The target is an RNA-binding S4 domain-containing protein from a candidate division TA06 bacterium.

Target sequence: MRLDLFLKTSRLIRKRTFAKKVCDAGLVKVDGQNARPAKEIREGQTISIQTPTRLLEVKVVRIPKGNVSKNDAVSLYQIIKDEYQE

Starting nanobody, numbered sequentially: QVQLQESGGGLVQAGGSLRLSCAASGSISSLERMGWYRQAPGKQRELVAAIFSNGRTNYANSVKGRFTISRDNAANTVYLQMNSLKPEDTAVYYCNVPPDVSVFDPNHYWGQGTQVTVSS

Predicted starting complex, target first:
């Protein structure tokens, strides 16, 4: 599954077009490396998302075949780190 | 609008225990996730534990095996049982209820915080 589609499907970023913009801005890393929207995501990889106010790191638990419910989306990943800057 | 009230903080000796509570009230449409964060002076506010509506939990590595998060869905209340406390656990503890799990949602609800101080 593409990184941008995974970010949308997991609901970590609501819109796929915005997920692409965030990746293109260099705000998303996979296993510590900046990642393009088209990068293939695999189970066990770490995705980090850095905003001006937040650092979220998640481990990919499951790659879905398609869209998932809101409740199932939280089961696709495990939060490793979540930090807020005031 | 959601209002959060934390309680249960205080001063405790190393090895001791505390139980934090956070009651959510107001315009609550969905509580997918409730969580505890903490902030020590000069540090960023960091996740301690989260519990999802499906019962799934996440813990920071530094607290695994010592802290337990739980929730009472009928009361919209989340708890943090903190055992084997260390001086490094000293921080203000904040309850958090995001209206959405999205990374870019600015509408996170935070309590005022409760101080936990662990003396050696």
């Amino acid at each position: 599954m593409r990184l941008d589609l995974f970010l949308k499907t997991s609901r970590l970023i609501r819109k796929r077009t915005f997920a692409k913009k965030v990746c293109d801005a260099g705000l998303v890393k996979v296993d510590g490396q900046n990642a393009r929207p088209a990068k293939e995501i695999r189970e066990g990889q770490t995705i980090s998302i850095q905003t001006p106010t937040r650092l979220l790191e998640v481990k990919v638990v499951r790659i879905p075949k398609g869209n998932v419910s809101k409740n199932d989306a939280v089961s696709l990943y495990q939060i490793i780190k979540d930090e807020y800057q005031e | 609008q959601v209002q959060l009230q934390e309680s249960g903080g205080g001063l405790v000796q190393a090895g001791g225990s505390l139980r934090l509570s956070c009651a959510a009230s107001g315009s609550i449409s969905s509580l997918e996730r409730m969580g505890w964060y903490r902030q020590a002076p000069g540090k960023q506010r960091e996740l301690v534990a989260a519990i999802f509506s499906n019962g799934r939990t996440n813990y920071a590595n530094s607290v695994k095996g010592r802290f337990t998060i739980s929730r009472d869905n009928a009361a919209n209340t989340v708890y943090l049982q903190m055992n084997s406390l260390k001086p490094e656990d000293t921080a203000v503890y904040y309850c958090n209820v995001p209206p959405d799990v999205s990374v870019f949602d600015p509408n996170h609800y935070w309590g005022q915080g409760t101080q936990v101080t662990v003396s050696s």

All structures and binding effects here are computed, and none has been checked by experiment.

## Variant 1

Q: Nanobody F52 in CDR2 rests on target V74, while S102 in CDR3 grazes the target's R11–R14 loop and R54. What does F52→P / S102→Q do?

A: The calculation disfavors it. Q102 lies against target R14, but P52 makes no lasting contact and nanobody R56 loses its hydrogen bonds to the target backbone. Weaker CDR2 anchoring may be responsible.

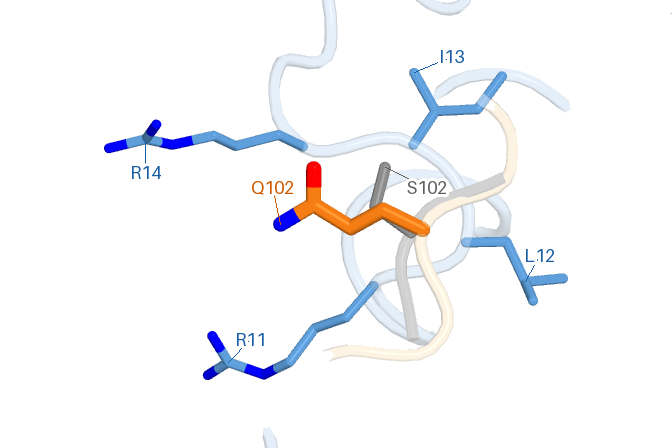
S102→Q beside target R11–R14, with the old side chain gray, the new orange and target residues blue. In every panel, a dashed line is a polar contact in that particular model; only those that persist from model to model count as bonds in the text.

## Variant 2

Q: E32 in CDR1 forms a salt bridge with target K70, and F104 in CDR3 nestles among target I13, F18, V22, I49 and T51. How does E32→R / F104→T fare?

A: It is expected to reduce affinity. R32 puts positive charge beside K70, and T104 retains only F18, probably being too small for this hydrophobic patch. Either change could contribute.

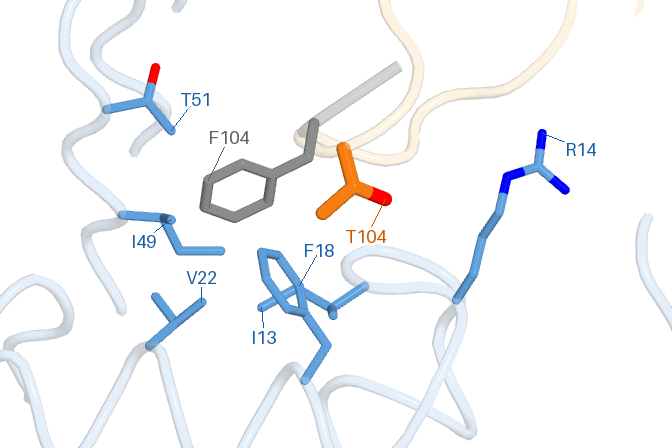
F104→T among target I13, F18, V22, I49 and T51.

## Variant 3

Q: F52 covers target V74, and S102 skims target R14 and its neighbors. What follows from F52→L / S102→R?

A: Predicted binding is severely impaired. L52 still meets V74, while R102 presses against the similarly charged R14. Repulsion is plausible, though losing the aromatic ring may also matter.

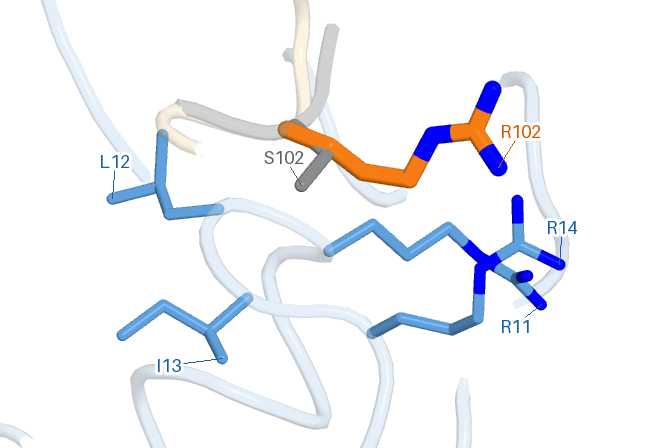
S102→R beside target R11–R14.

## Variant 4

Q: In CDR3, both S102 and D105 lightly brush target R14. What about S102→P / D105→I?

A: The model sees little difference, so the starting design remains the current lead. Neither new residue engages the target steadily, and E32's salt bridge disappears. These serine and aspartate side chains seem dispensable.

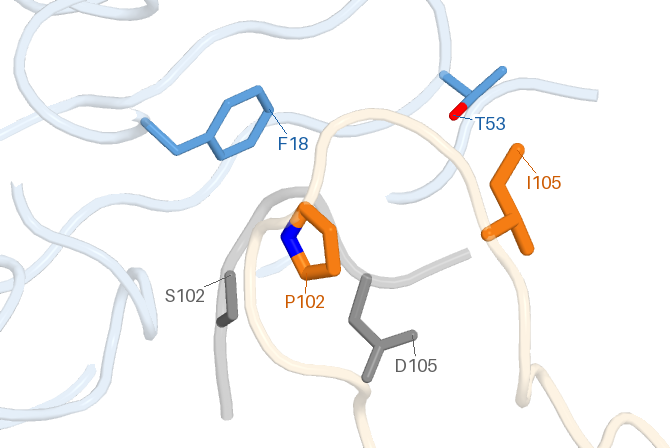
S102→P / D105→I near target F18 and T53, with the old binder overlaid on the new pose.

## Variant 5

Q: F52 contacts target V74. N58, also in CDR2, lies against target Q78 and I79 and hydrogen-bonds to the I79 backbone. What happens with F52→W / N58→R?

A: This variant is far less likely to bind, by the model. No reliable binding arrangement emerges, so contacts cannot explain the result. Two larger side chains might crowd the interface.

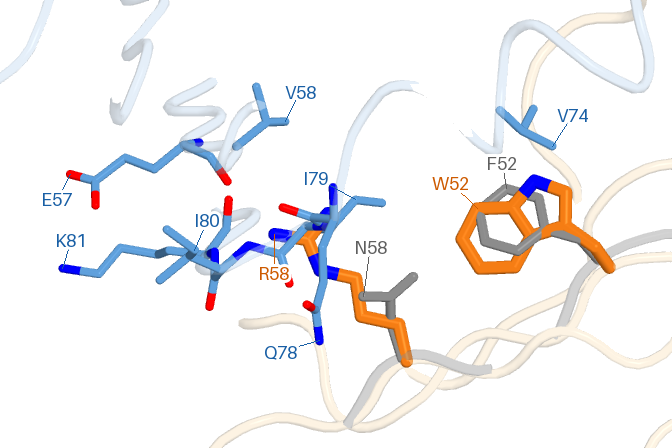
F52→W / N58→R near target V74, Q78 and I79, with the variant overlaid on the earlier design's pose.

## Variant 6

Q: S53 in CDR2 just reaches target N71, and S102 skirts the target's R11–R14 loop. What does S53→R / S102→M bring?

A: Expected affinity is essentially unchanged. R53 finds no steady partner. M102 lies against target L12 and L56, and its backbone hydrogen-bonds to R11 and R54. Losing E32's salt bridge and N58's hydrogen bond may offset these gains.

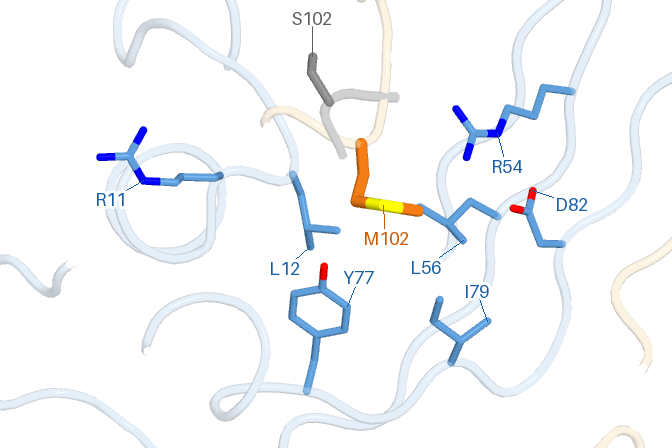
S102→M near target R11, L12, R54 and L56.

## Variant 7

Q: E32 pairs with target K70, and N58 hydrogen-bonds to the backbone of target I79. How does E32→L / N58→L compare?

A: It is strongly disfavored by the calculation. L32 touches target K70 and N71, and L58 touches I79, but neither side chain can make polar bonds. Variant 6 loses the same bonds harmlessly, so leucine's shape or hydrophobicity may be the problem.

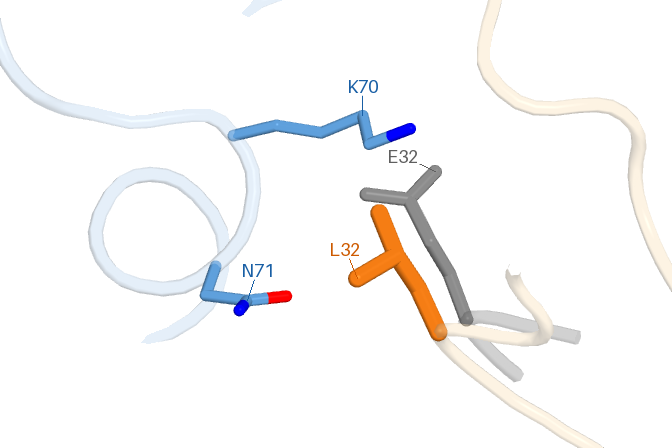
E32→L beside target K70 and N71.

## Variant 8

Q: R56 in CDR2 leans on target S75 and hydrogen-bonds to the V74 and Y77 backbone. D100 in CDR3 forms a salt bridge with target R14. What results from R56→S / D100→Q?

A: The pair is predicted to impair binding. S56 scarcely reaches V74, Q100 offers R14 only a neutral hydrogen bond, and nanobody V103 loses its backbone bond to target L12. Lost coverage and lost charge pairing are both candidates.

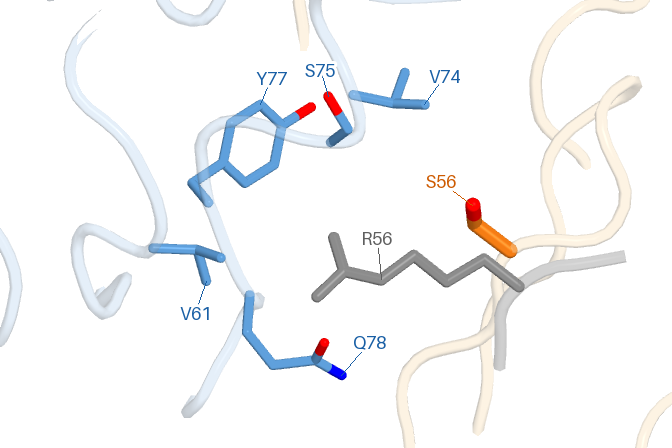
R56→S near target V74, S75 and Y77.

## Variant 9

Q: E32 pairs with target K70. V103 in CDR3 sits against target L12, I49 and L56, bonding backbone to backbone with L12. What is the effect of E32→T / V103→I?

A: Predicted binding holds about level. T32 still touches K70, again suggesting the salt bridge is optional. I103 keeps the L12 bond and reaches target R54, so this hydrophobic site apparently accommodates another carbon.

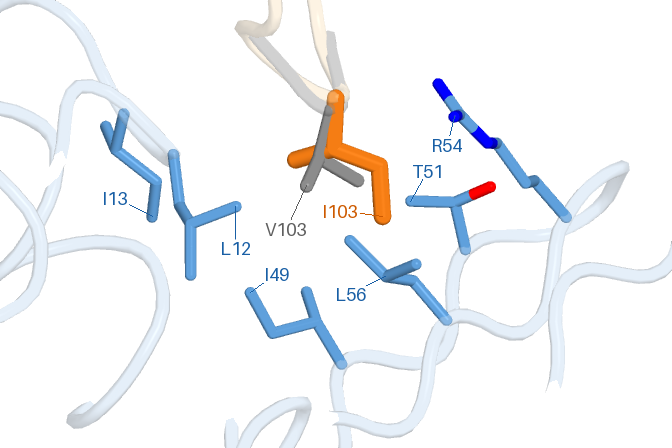
V103→I among target L12, I49, R54 and L56.

## Variant 10

Q: R56 bonds to the backbone of target V74 and Y77, while D105 grazes target R14. What comes of R56→I / D105→S?

A: This is expected to enhance affinity and becomes the current lead. I56 gives up the hydrogen bonds but rests on target V74 and S75, and S105 has no steady contact. A branched hydrophobic side chain may cover this spot better than flexible arginine or tiny serine, though neither change is tested alone.

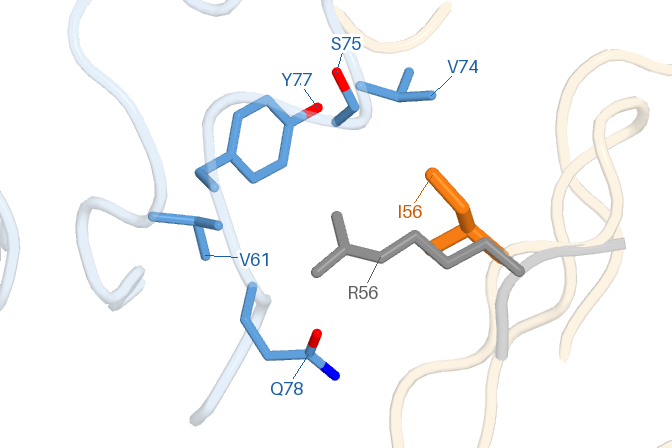
R56→I near target V74, S75 and Y77.

## Variant 11

Q: In the current lead, V103 contacts target I49, R54 and L56, and F104 contacts target I13, F18, V22 and T51. How does V103→I / F104→W do?

A: The model rates it less likely to bind. Contacts alone do not explain this, since I103 adds T51 and W104 adds I49. With isoleucine tolerated in variant 9, tryptophan or the combined bulk may overfill the site.

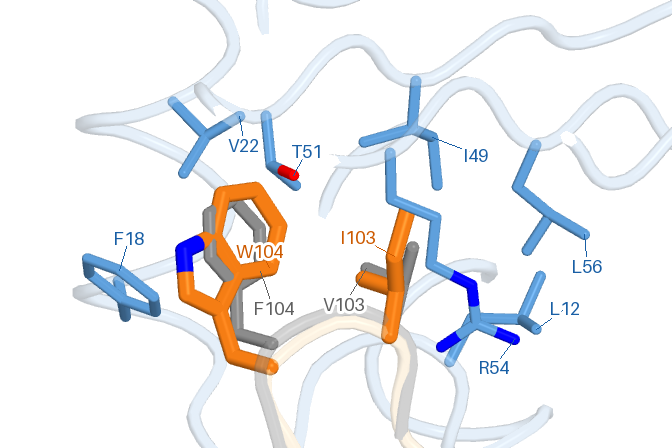
V103→I / F104→W among target L12, F18, V22, I49, T51, R54 and L56.

## Variant 12

Q: In CDR3, P98 has no steady target contact, and V101 brushes target R11, L12, V74 and Y77. What does P98→Q / V101→T do?

A: The calculation favors it, and both changes join the current lead. Q98 only grazes target R54 and Y84, and T101 keeps valine's light contacts. Elsewhere, nanobody F52 gains target I79, while V103 trades R54 and L56 for L12. The loop may settle better, but the contacts give no clear explanation.

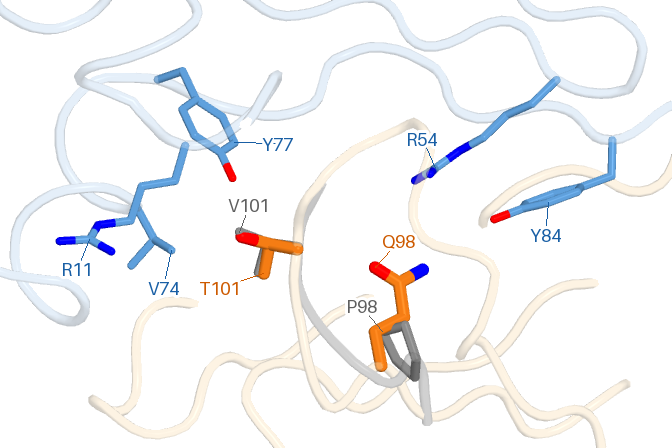
P98→Q / V101→T near target R11, R54, V74, Y77 and Y84.

## Variant 13

Q: L31 in CDR1 makes no lasting target contact, while H108 in CDR3 hydrogen-bonds to target Y84. What about L31→I / H108→Q?

A: Modeled affinity hardly moves, and the current lead stays. I31 remains unengaged, and Q108 preserves the Y84 bond, suggesting either polar side chain serves.

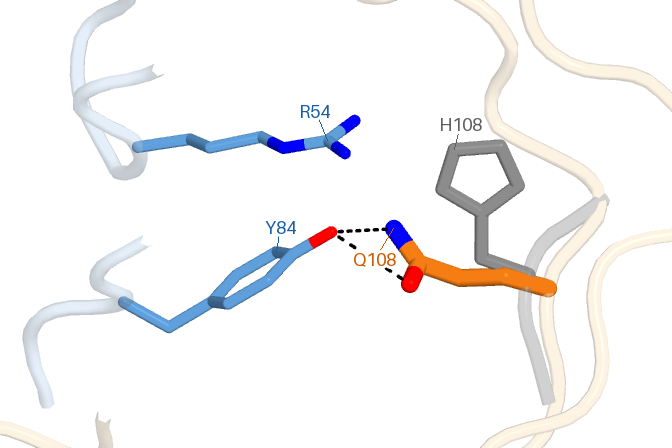
H108→Q near target R54 and Y84.

## Variant 14

Q: T101 lightly touches target R11, L12, V74 and Y77, and V103 holds target L12 and I49. What follows from T101→F / V103→N?

A: A large reduction in affinity is expected. F101 meets V74, and N103 hydrogen-bonds to target R54 and Y77 but loses I49 and the L12 backbone bond. Nanobody F104 also leaves target I13. Polarity at 103 or bulk at 101 probably disturbs the loop's hydrophobic seating.

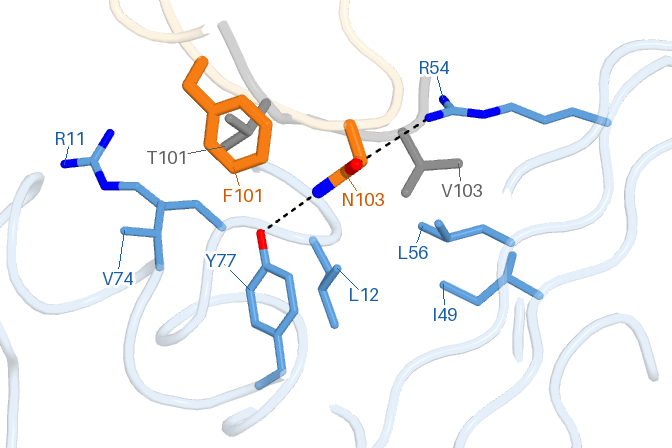
T101→F / V103→N near target L12, I49, R54, V74 and Y77.

## Variant 15

Q: R33 in CDR1 forms a salt bridge with target D82 but sits near positive target R54. V103 contacts target L12 and I49. How does R33→S / V103→I compare?

A: The calculation has no real preference. S33 drops both attraction and repulsion, which may cancel, while I103 keeps the L12 backbone bond.

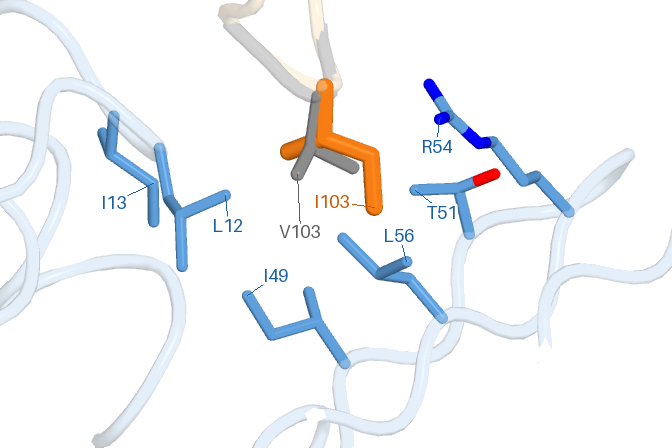
V103→I among target L12, I49, T51, R54 and L56.

## Variant 16

Q: E32 now simply rests on target K70, and F52 spans target V74 and I79. What happens with E32→A / F52→L?

A: Binding is predicted to suffer. A32 lets go of K70, and L52 reaches only V74. Both smaller side chains cover less surface, which new bonds from nanobody Q98 to target R54 and Y84 apparently cannot repay.

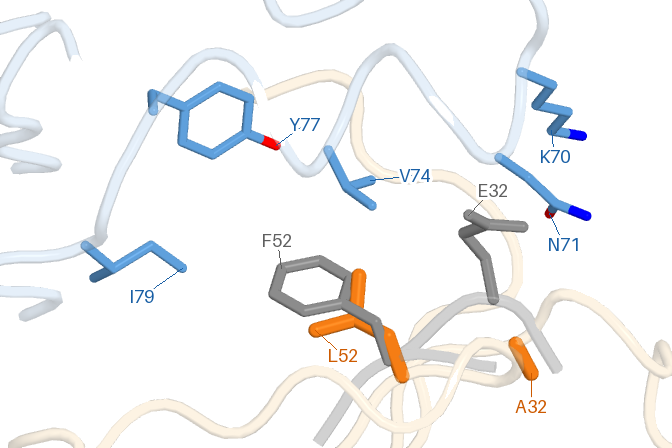
E32→A / F52→L near target K70, V74 and I79.

## Variant 17

Q: R33 pairs with target D82, and F52 lies across target V74 and I79. What does R33→E / F52→I bring?

A: By the model, binding becomes much less likely. E33 only grazes I79, and I52 only grazes V74. Since variant 15 tolerates losing the salt bridge, the missing ring or an acid near D82 is the likelier cause.

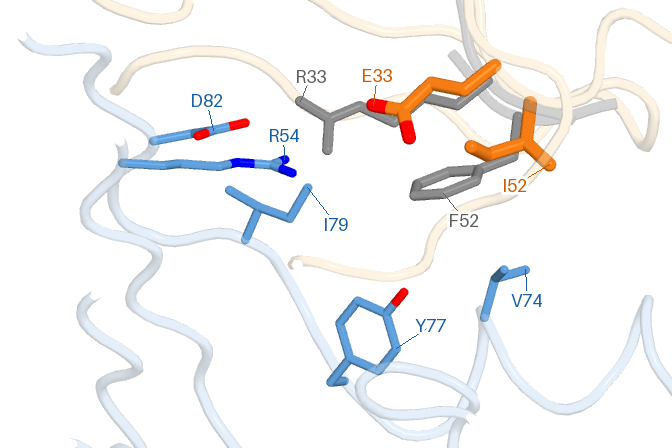
R33→E / F52→I near target R54, V74, I79 and D82.

## What the target wants

The best design, variant 12, carries R56→I / P98→Q / V101→T / D105→S and is predicted to bind far better than the start, with a confidently modeled interface.

Final sequence: QVQLQESGGGLVQAGGSLRLSCAASGSISSLERMGWYRQAPGKQRELVAAIFSNGITNYANSVKGRFTISRDNAANTVYLQMNSLKPEDTAVYYCNVQPDTSVFSPNHYWGQGTQVTVSS

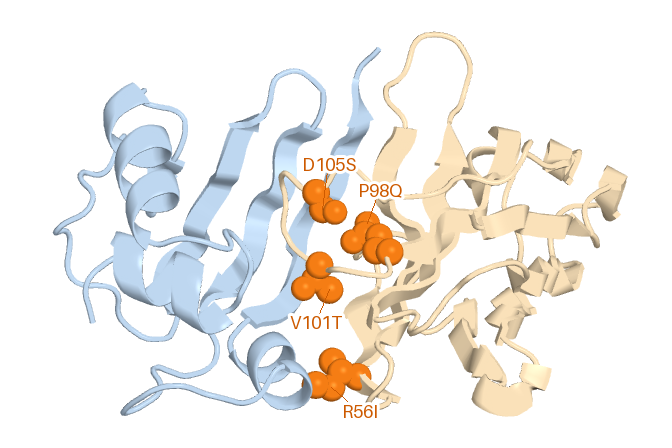
The final complex, with the target pale blue, the binder pale orange and changed side chains as orange spheres.

In CDR3, the predictions favor phenylalanine at 104 on the target's I13/F18/V22 patch, valine or isoleucine at 103 with its backbone bonded to target L12, and D100 opposite target R14. In CDR2, they favor F52 and I56 around target V74, with N58 beside target I79. Nanobody position 32 accepts glutamate or threonine against target K70, and 108 accepts histidine or glutamine against target Y84. Framework Y37, R45, L47 and W110, never varied, hold the target's I79–Y84 stretch.

Because changes come in pairs, individual effects remain inferences. The predictions argue against replacing nanobody F52 or N58, shrinking or enlarging F104, making 103 polar, or placing like charges beside target R14, K70 or D82.